# Antibody recognition of a charged face of CcmA

A lysine, lying in a loop among acidic and aliphatic side chains, distinguishes the site studied here on CcmA, a cell-shape protein of Xanthomonas oryzae pv. oryzae. The binder was an antibody Fv.

Target sequence: MFGNKSNRGAQTVVDTLIGPQVVIRGDLLFSGGLYVEGRILGKVIAEEGTSATLTVAEQGSIEGEVRAPVVIING

Starting Fv: VH: DVQLQESGPSLVKPSQTLSLTCSVTGDSITNQLWSWIRKFPGNRLEYMGYVISERDSVYNPSLKSRISITRDTSKNQYYLDLNSVTTEDTATYYCANSTLDYWGQGTLVTVSA VL: DIVLTQSPATLSVTPGNSVSLSCRASQSVKELFHWYQQKSHESPRLLIKYIDVRHSGIPSRFSGSGSGTDFTLSINSVETEDFGMYFCQQSSGSNETFGGGTKLEIK

The two are predicted to dock like this:
């Protein structure tokens, strides 16, 4: 991702990055753009009433329930 | 040091609503997701659902038409309401955090005429 | 739903011997797989989380293993306080489920 560029289609703004070396064991509540390159073991839940986008990179993974208005899975 | 305590009636008549309270101490209920689980006679455990916020919860599909799980941040409590109960709802009810590592002591609710 | 089938339903053991409890899942479960102990008149107690990680305060005689659909709780040198019910649990799917339990009892 090379900065905040406006593109057609889904939300591409990243407010939070979970890097490829990160492992989260537990639940994650978020808003805005969340980009996951690491591993999340638990629930990933967008905060109510927010414009939120979850993007899971090709090398990233989530095990557990995902609830967000926009979910993009690469790979 | 997180502690959970269930409270409510131990006897409910068929067709009524079963209502339970979980009081949480040692942490704010806004810091986690919180669940209800029940154990039937015969040792079968059923995950019932969890509360996300004052306006959102997630429920076991088998209960979705009858269940409500809500919270009150000002009291640091969350609640279970189960409508239209039958004798098959007789169980020990537990509150727990969503990662299921902190549990209340459980409360037996008997549904009987 | 992901169905968890525990076997055996009852396991009789003499204290000091070692046992293994089995849990088989109807679909693959990655790492959100956990074991609980429940003694009479107590709440469930988390033993093993994420397949093989002992929860804080759990004695080293308890261990977990497995992957995919087959999971095992091992208890080396069973002690008298270990008798009771054991449940497996998964939270990988959208609906969390428990196994039917294994009762560990004195032989």
């Amino acid at each position: 991702m090379f900065g905040n560029k406006s593109n057609r289609g889904a939300q591409t703004v990243v407010d939070t990055l979970i890097g490829p070396q990160v492992v989260i064991r537990g639940d994650l509540l978020f808003s805005g753009g969340l980009y996951v390159e690491g591993r999340i073991l638990g629930k990933v839940i967008a905060e109510e009433g927010t414009s939120a986008t979850l993007t899971v990179a090709e090398q990233g993974s989530i095990e557990g329930e995902v609830r967000a208005p926009v979910v993009i899975i690469n790979g | 040091d997180v502690q959970l305590q269930e409270s409510g009636p131990s006897l409910v008549k068929p067709s009524q609503t079963l209502s339970l309270t979980c009081s949480v101490t040692g942490d704010s209920i806004t810091n986690q997701l919180w669940s209800w689980i029940r154990k039937f006679p015969g040792n079968r455990l059923e995950y019932m659902g969890y509360v996300i916020s004052e306006r959102d919860s997630v429920y076991n599909p088998s209960l979705k038409s009858r269940i409500s799980i809500t919270r009150d941040t000002s009291k640091n409590q969350y609640y279970l309401d189960l409508n239209s109960v039958t004798t098959e709802d007789t169980a020990t009810y537990y509150c727990a955090n969503s990662t299921l590592d902190y549990w209340g002591q459980g409360t037996l609710v008997t549904v009987s005429a | 739903d992901i169905v968890l089938t525990q076997s055996p339903a009852t396991l009789s053991v003499t204290p000091g011997n070692s046992v293994s409890l089995s849990c088989r899942a109807s679909q693959s479960v990655k790492e959100l797989f956990h074991w609980y102990q429940q003694k009479s008149h107590e709440s469930p107690r988390l033993l093993i989380k994420y397949i093989d990680v002992r929860h804080s305060g759990i004695p080293s005689r308890f261990s977990g293993s497995g992957s995919g659909t087959d999971f095992t709780l091992s208890i080396n040198s069973v002690e008298t306080e270990d008798f009771g019910m054991y449940f497996c649990q998964q939270s990988s799917g959208s609906n969390e489920t428990f196994g039917g339990g294994t009762k560990l009892e004195i032989k």

Every structure and binding outcome below was computed, and none was measured. Numbering is sequential along each chain. Antibody residues are marked heavy-chain or light-chain, and all others belong to the target. Each candidate was built on, and compared with, the best design so far.

## 1. Heavy-chain L33K and Y50L, light-chain E31R

Heavy-chain L33 (CDR-H1) lay against D27, L29 and the lysine, K43. Heavy-chain Y50 (CDR-H2) touched K43 and hydrogen-bonded to E65, while light-chain E31 (CDR-L1) paired with R39 and contacted L41 and E63. The candidate was predicted to underperform the starting design by far. It had no reliable placement, perhaps because positive charges now faced both K43 and R39.

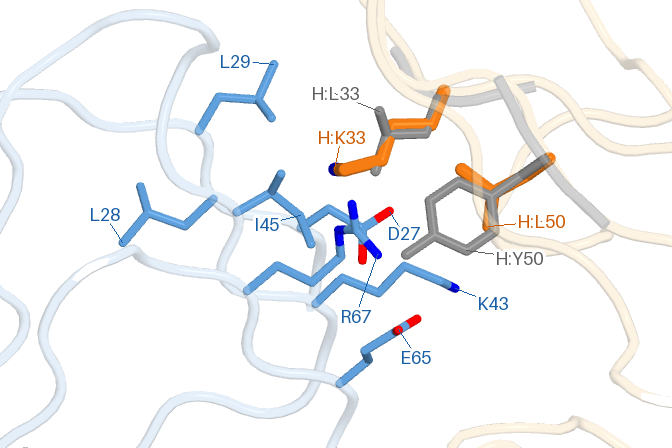
Heavy-chain L33K and Y50L near D27, K43 and E65, overlaid on the earlier pose, with old side chains gray, new ones orange and target residues blue. Here and below, any dashes link polar atoms that lie close in one sampled model; the description keeps to bonds found in a majority of the models.

## 2. Heavy-chain L33K, light-chain Y50W

Heavy-chain L33 was replaced together with light-chain Y50 (CDR-L2), which rested on R25 and L41. With these mutations, the computed verdict was severe impairment. The lysine formed a salt bridge with D27 but left L29, the tryptophan left L41, and hydrogen bonds to D27 and E63 disappeared elsewhere. The new ion pair apparently could not repay these losses.

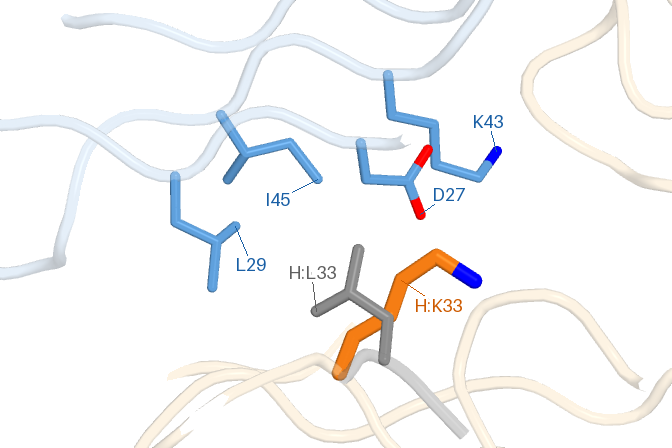
Heavy-chain L33K beside D27, L29 and K43.

## 3. Heavy-chain L33R and I52S

Heavy-chain L33 contacted D27, L29 and K43, and heavy-chain I52 (CDR-H2) lay against I45 and R67. This Fv was expected to bind much more loosely. The arginine paired with D27 but brought its charge close to K43, and the serine made no lasting contact. Repulsion and lost nonpolar packing probably both contributed.

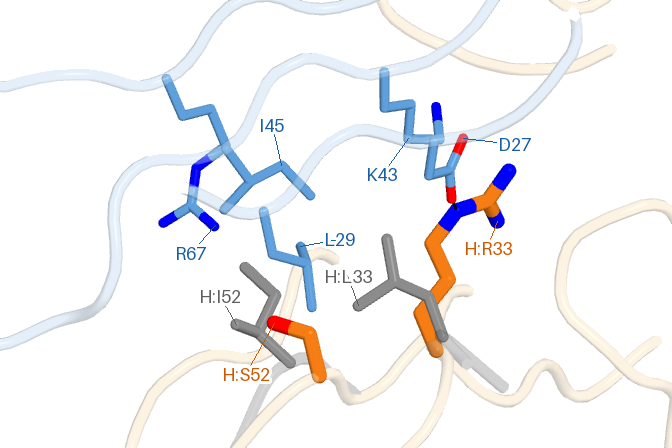
Heavy-chain L33R and I52S near D27, K43, I45 and R67.

## 4. Heavy-chain V58W and S98D, light-chain L32Y

Heavy-chain V58 touched R67, heavy-chain S98 (CDR-H3) hydrogen-bonded to D27, and light-chain L32 sat against L41 and E63. The variant showed greatly reduced predicted binding. Its position was uncertain, although crowding by the aromatic rings and an aspartate facing D27 were plausible causes.

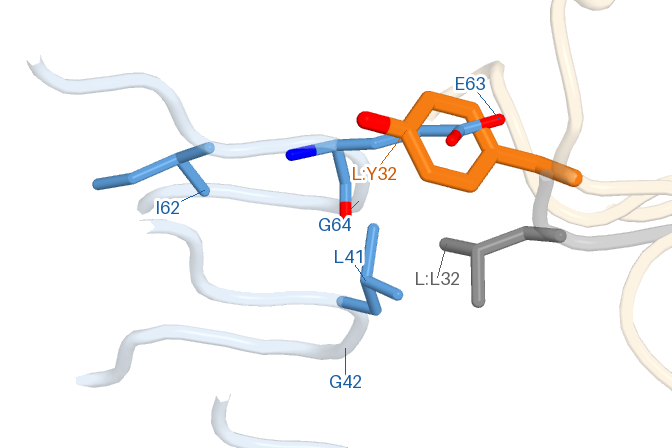
Light-chain L32Y near L41 and E63, overlaid on the earlier pose.

## 5. Heavy-chain R55K, light-chain S92L

Heavy-chain R55 formed a salt bridge with E48, and light-chain S92 (CDR-L3) hydrogen-bonded to E63. The candidate was predicted to outperform the starting design, and both mutations were carried forward. The lysine met E48 through packing and a backbone hydrogen bond, while the leucine only grazed E63, G64 and E65. Light-chain Y50 gained a hydrogen bond to the G26 backbone, but heavy-chain E54 approached the like-charged E48. These mixed changes did not clearly explain the gain.

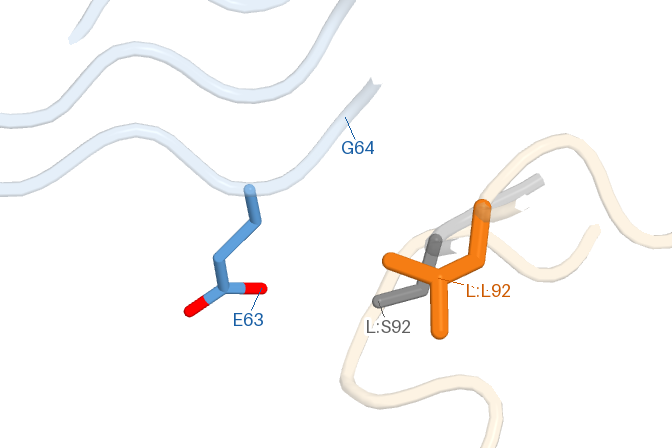
Light-chain S92L beside E63 and G64.

## 6. Heavy-chain I52L and T99Q, light-chain S94K

Heavy-chain I52 contacted I45 and R67, heavy-chain T99 brushed G26 and D27, and light-chain S94 lay against E65. The modelled verdict was impairment. Both heavy-chain replacements kept similar contacts, but the lysine left E65 and came near R67, making repulsion a likely contributor.

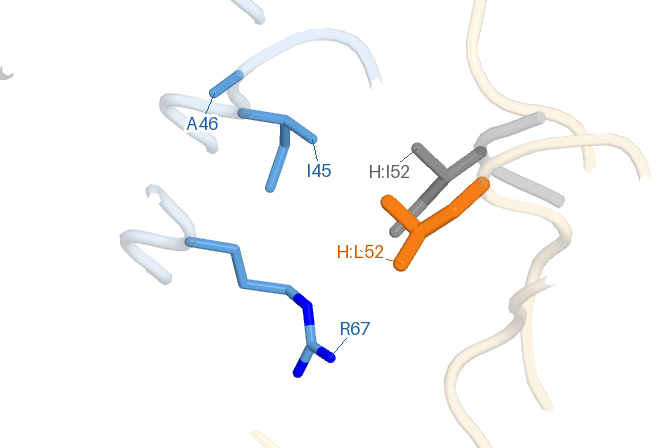
Heavy-chain I52L beside I45, A46 and R67.

## 7. Heavy-chain N31Q and L33M, light-chain E31D and L32A

Heavy-chain N31 skimmed L29, and heavy-chain L33 now reached I45 as well as D27, L29 and K43. Light-chain E31 engaged R39 and E63, and light-chain L32 covered L41 and E63. Far looser binding was predicted, with no dependable pose. Shortening neighbouring CDR-L1 side chains may have removed needed support, although no mutation was isolated.

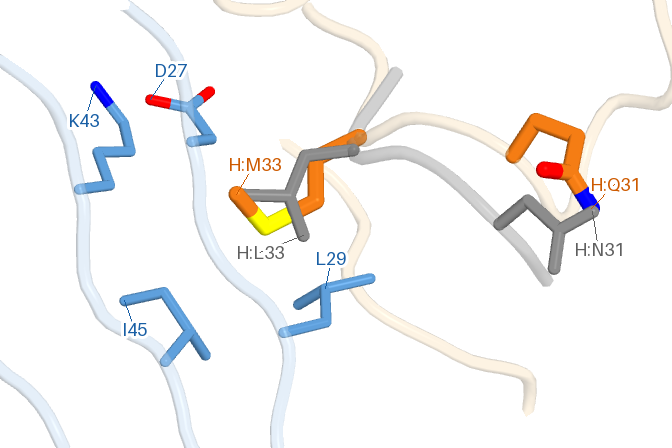
Heavy-chain L33M and N31Q near D27, L29, K43 and I45.

## 8. Heavy-chain Y50H, light-chain L32H and E96Q

Heavy-chain Y50 contacted K43 and E65, light-chain L32 touched L41 and E63, and light-chain E96 (CDR-L3) formed a salt bridge with K43. The variant showed sharply reduced computed binding and could not be placed with confidence. Altering both the ring and the counter-charge around K43 offered one explanation.

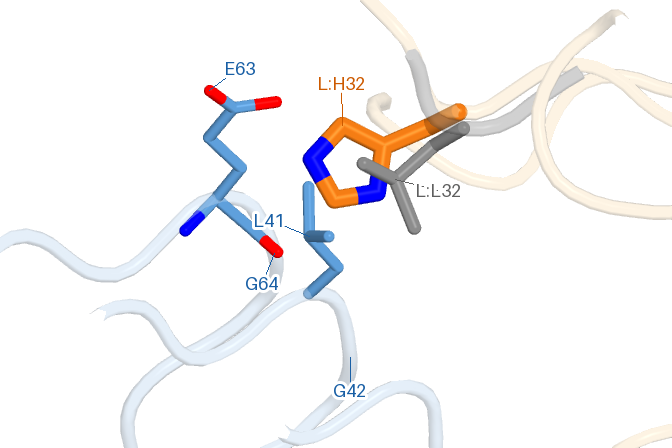
Light-chain L32H near L41 and E63, overlaid on the earlier pose.

## 9. Heavy-chain T99F, light-chain Y50F

Heavy-chain T99 lightly touched G26 and D27. Light-chain Y50 lay on R25 and L41 and hydrogen-bonded to the backbone of G26 and L41. The candidate was predicted to underperform the best design so far. The heavy-chain phenylalanine reached G26, while the light-chain one kept its packing but lost the hydrogen bonds, suggesting that the tyrosine hydroxyl mattered.

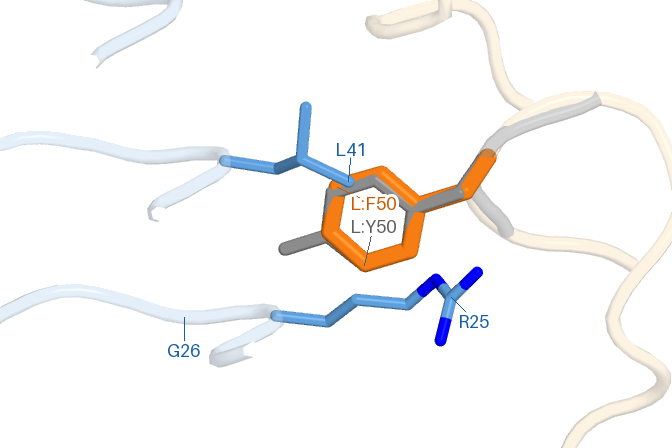
Light-chain Y50F beside R25, G26 and L41.

## 10. Heavy-chain S28L and K55R, light-chain E31H

Heavy-chain S28 had no stable contact, heavy-chain K55 touched E48, and light-chain E31 paired with R39 and made a backbone hydrogen bond with E63. The computed verdict was essentially no change, and the mutations were not retained. The leucine stayed clear of the target, and the arginine restored the E48 salt bridge. The histidine gave up R39 for packing against L41 and E63 and further hydrogen bonding to E63, possibly an even trade.

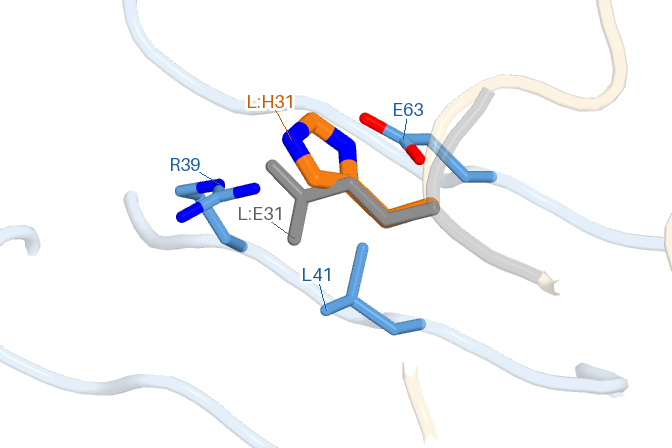
Light-chain E31H among R39, L41 and E63.

## 11. Heavy-chain V58Y, light-chain K30I and Y50R

Heavy-chain V58 touched R67, light-chain K30 lay along E63, and light-chain Y50 engaged R25, G26 and L41. This Fv was expected to bind far more loosely, and its orientation was unresolved. An arginine facing R25 and the loss of a lysine beside E63 could both have worsened the charge match.

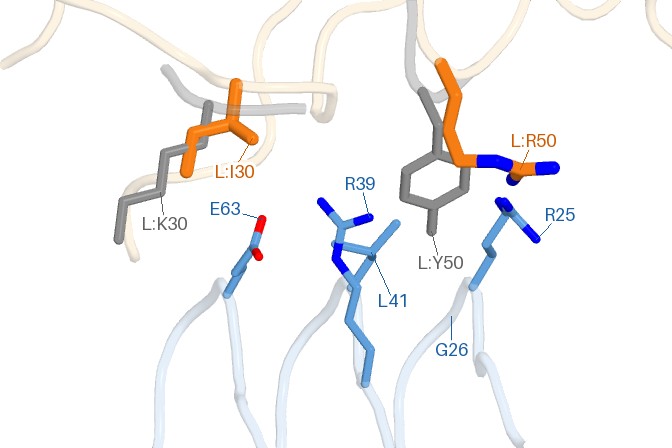
Light-chain Y50R and K30I near R25, L41 and E63.

## 12. Heavy-chain E54Q and S98R, light-chain E96D

Heavy-chain E54 sat near E48, heavy-chain S98 hydrogen-bonded to D27, and light-chain E96 paired with K43. The variant showed reduced predicted binding. The glutamine removed a like-charge pairing, and the arginine bridged to D27 but approached K43. The shorter aspartate no longer reached K43, so that lysine had acquired a positive neighbour and lost its counter-charge, which probably outweighed the gains.

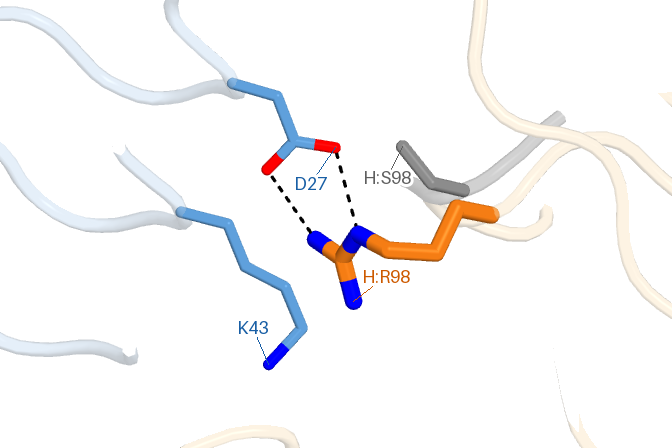
Heavy-chain S98R beside D27 and K43.

## 13. Heavy-chain L33P and S53R, light-chain L32N and E96V

Heavy-chain L33 and light-chain L32 supplied packing around K43 and L41, respectively. Heavy-chain S53 hydrogen-bonded to E48, and light-chain E96 paired with K43. The candidate was predicted to fall far below the best design so far. No trustworthy complex emerged, plausibly because both leucines and the salt bridge were removed together.

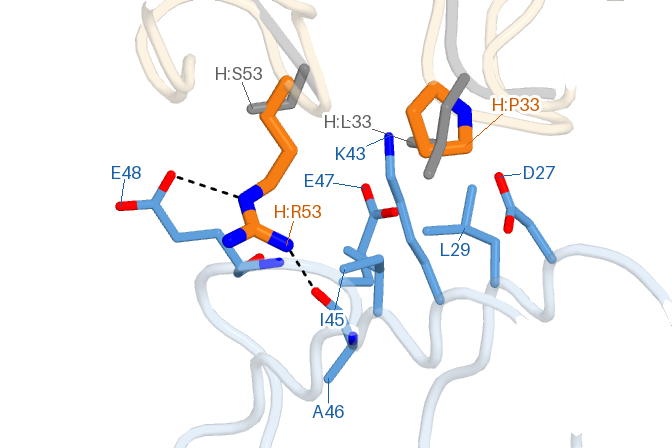
Heavy-chain S53R and L33P near L29, K43, I45 and E48.

## 14. Heavy-chain D101E, light-chain E31H, V53E and H55N

Heavy-chain D101 and light-chain H55 had no lasting contacts. Light-chain E31 engaged R39 and E63, and light-chain V53 (CDR-L2) just reached R25. The modelled verdict was improvement, and all four mutations were carried forward. Light-chain E53 formed a salt bridge with R25, light-chain H31 repeated its contacts from candidate 10, and the other two stayed off the target. Since the histidine had earlier accompanied no net change, the salt bridge was the likeliest contributor, though it was never tested alone.

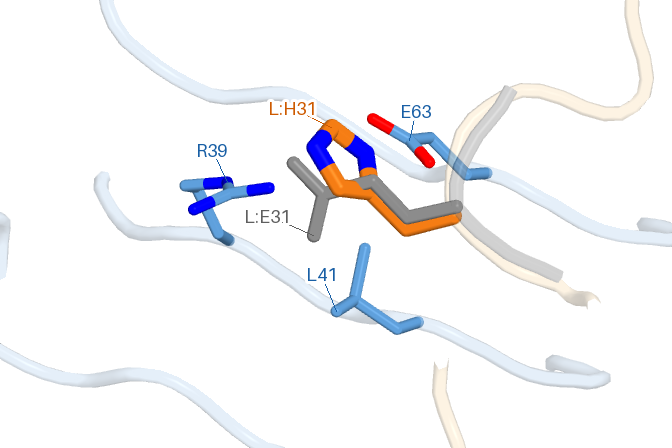
Light-chain E31H among R39, L41 and E63.

## 15. Heavy-chain N31R and E54H, light-chain G93S

Heavy-chain N31 grazed L29, heavy-chain E54 remained near E48, and light-chain G93 made no stable contact. This Fv was predicted to bind more tightly, and all three mutations were kept. The arginine still only grazed L29, and neither other residue held a contact. Relief of repulsion from E48 may have helped, although in candidate 12 it had not been enough to offset the accompanying mutations.

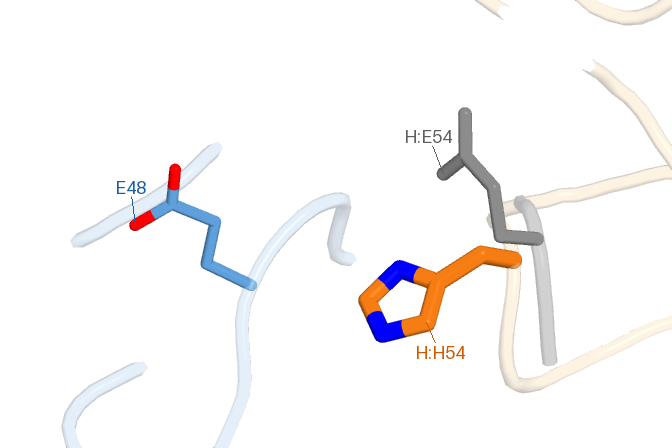
Heavy-chain E54H near E48.

## 16. Light-chain Y50E and S94T

Light-chain Y50 lay on R25 and L41 and hydrogen-bonded to the G26 backbone, while light-chain S94 touched E65. The variant showed greatly reduced computed binding. The threonine kept its contact, and the glutamate paired with R25 and still touched L41 but lost the bond to G26. A further charge at R25 apparently could not replace the tyrosine's ring and hydroxyl.

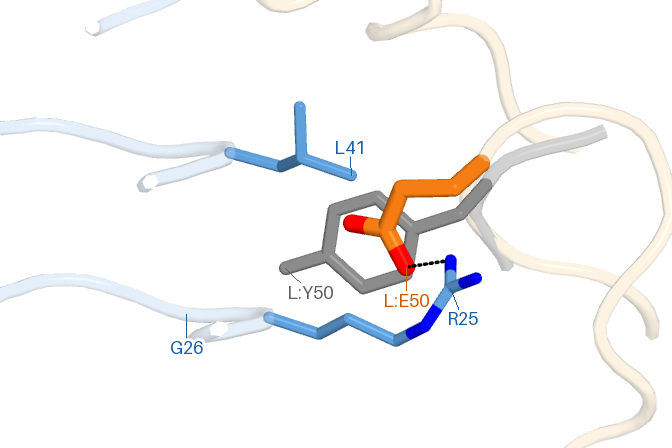
Light-chain Y50E beside R25, G26 and L41.

## The resulting design

Candidate 15 was the best overall, with a confidently modelled interface and far better predicted binding than the starting Fv. It carried heavy-chain N31R, E54H, R55K and D101E, and light-chain E31H, V53E, H55N, S92L and G93S.

Final Fv: VH: DVQLQESGPSLVKPSQTLSLTCSVTGDSITRQLWSWIRKFPGNRLEYMGYVISHKDSVYNPSLKSRISITRDTSKNQYYLDLNSVTTEDTATYYCANSTLEYWGQGTLVTVSA VL: DIVLTQSPATLSVTPGNSVSLSCRASQSVKHLFHWYQQKSHESPRLLIKYIDERNSGIPSRFSGSGSGTDFTLSINSVETEDFGMYFCQQSLSSNETFGGGTKLEIK

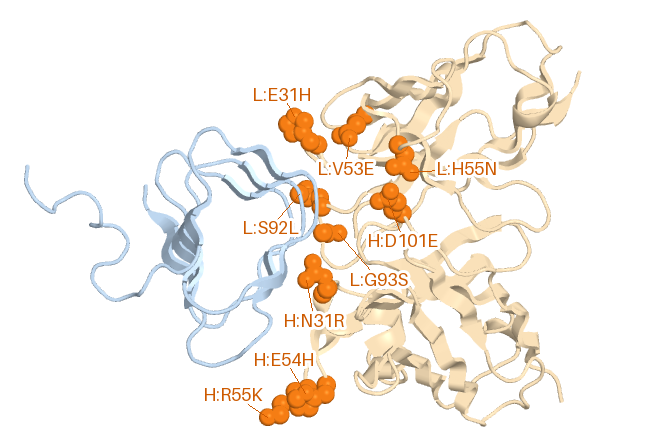
The final complex, with the target pale blue, the Fv pale orange and side chains that differ from the start as orange spheres.

## What this target favored

Because mutations always came in groups, these preferences were inferred. Around K43, the predictions favored leucine at heavy-chain 33, tyrosine at heavy-chain 50 and the reach of glutamate at light-chain 96. Heavy-chain S98 supplied a small, neutral partner for D27, while the aliphatic heavy-chain I52 and V58 covered I45 and R67.

Around R25, L41 and E63, they favored tyrosine at light-chain 50, with its hydroxyl on the target backbone, and an acid at light-chain 53. Light-chain K30 and L32 were best left in place, and histidine suited light-chain 31.

The predictions disfavored positive side chains near K43, even when these paired with D27, and possibly also a lysine near R67 or an acid near E48. New salt bridges looked most useful where they left existing packing and hydrogen bonds intact.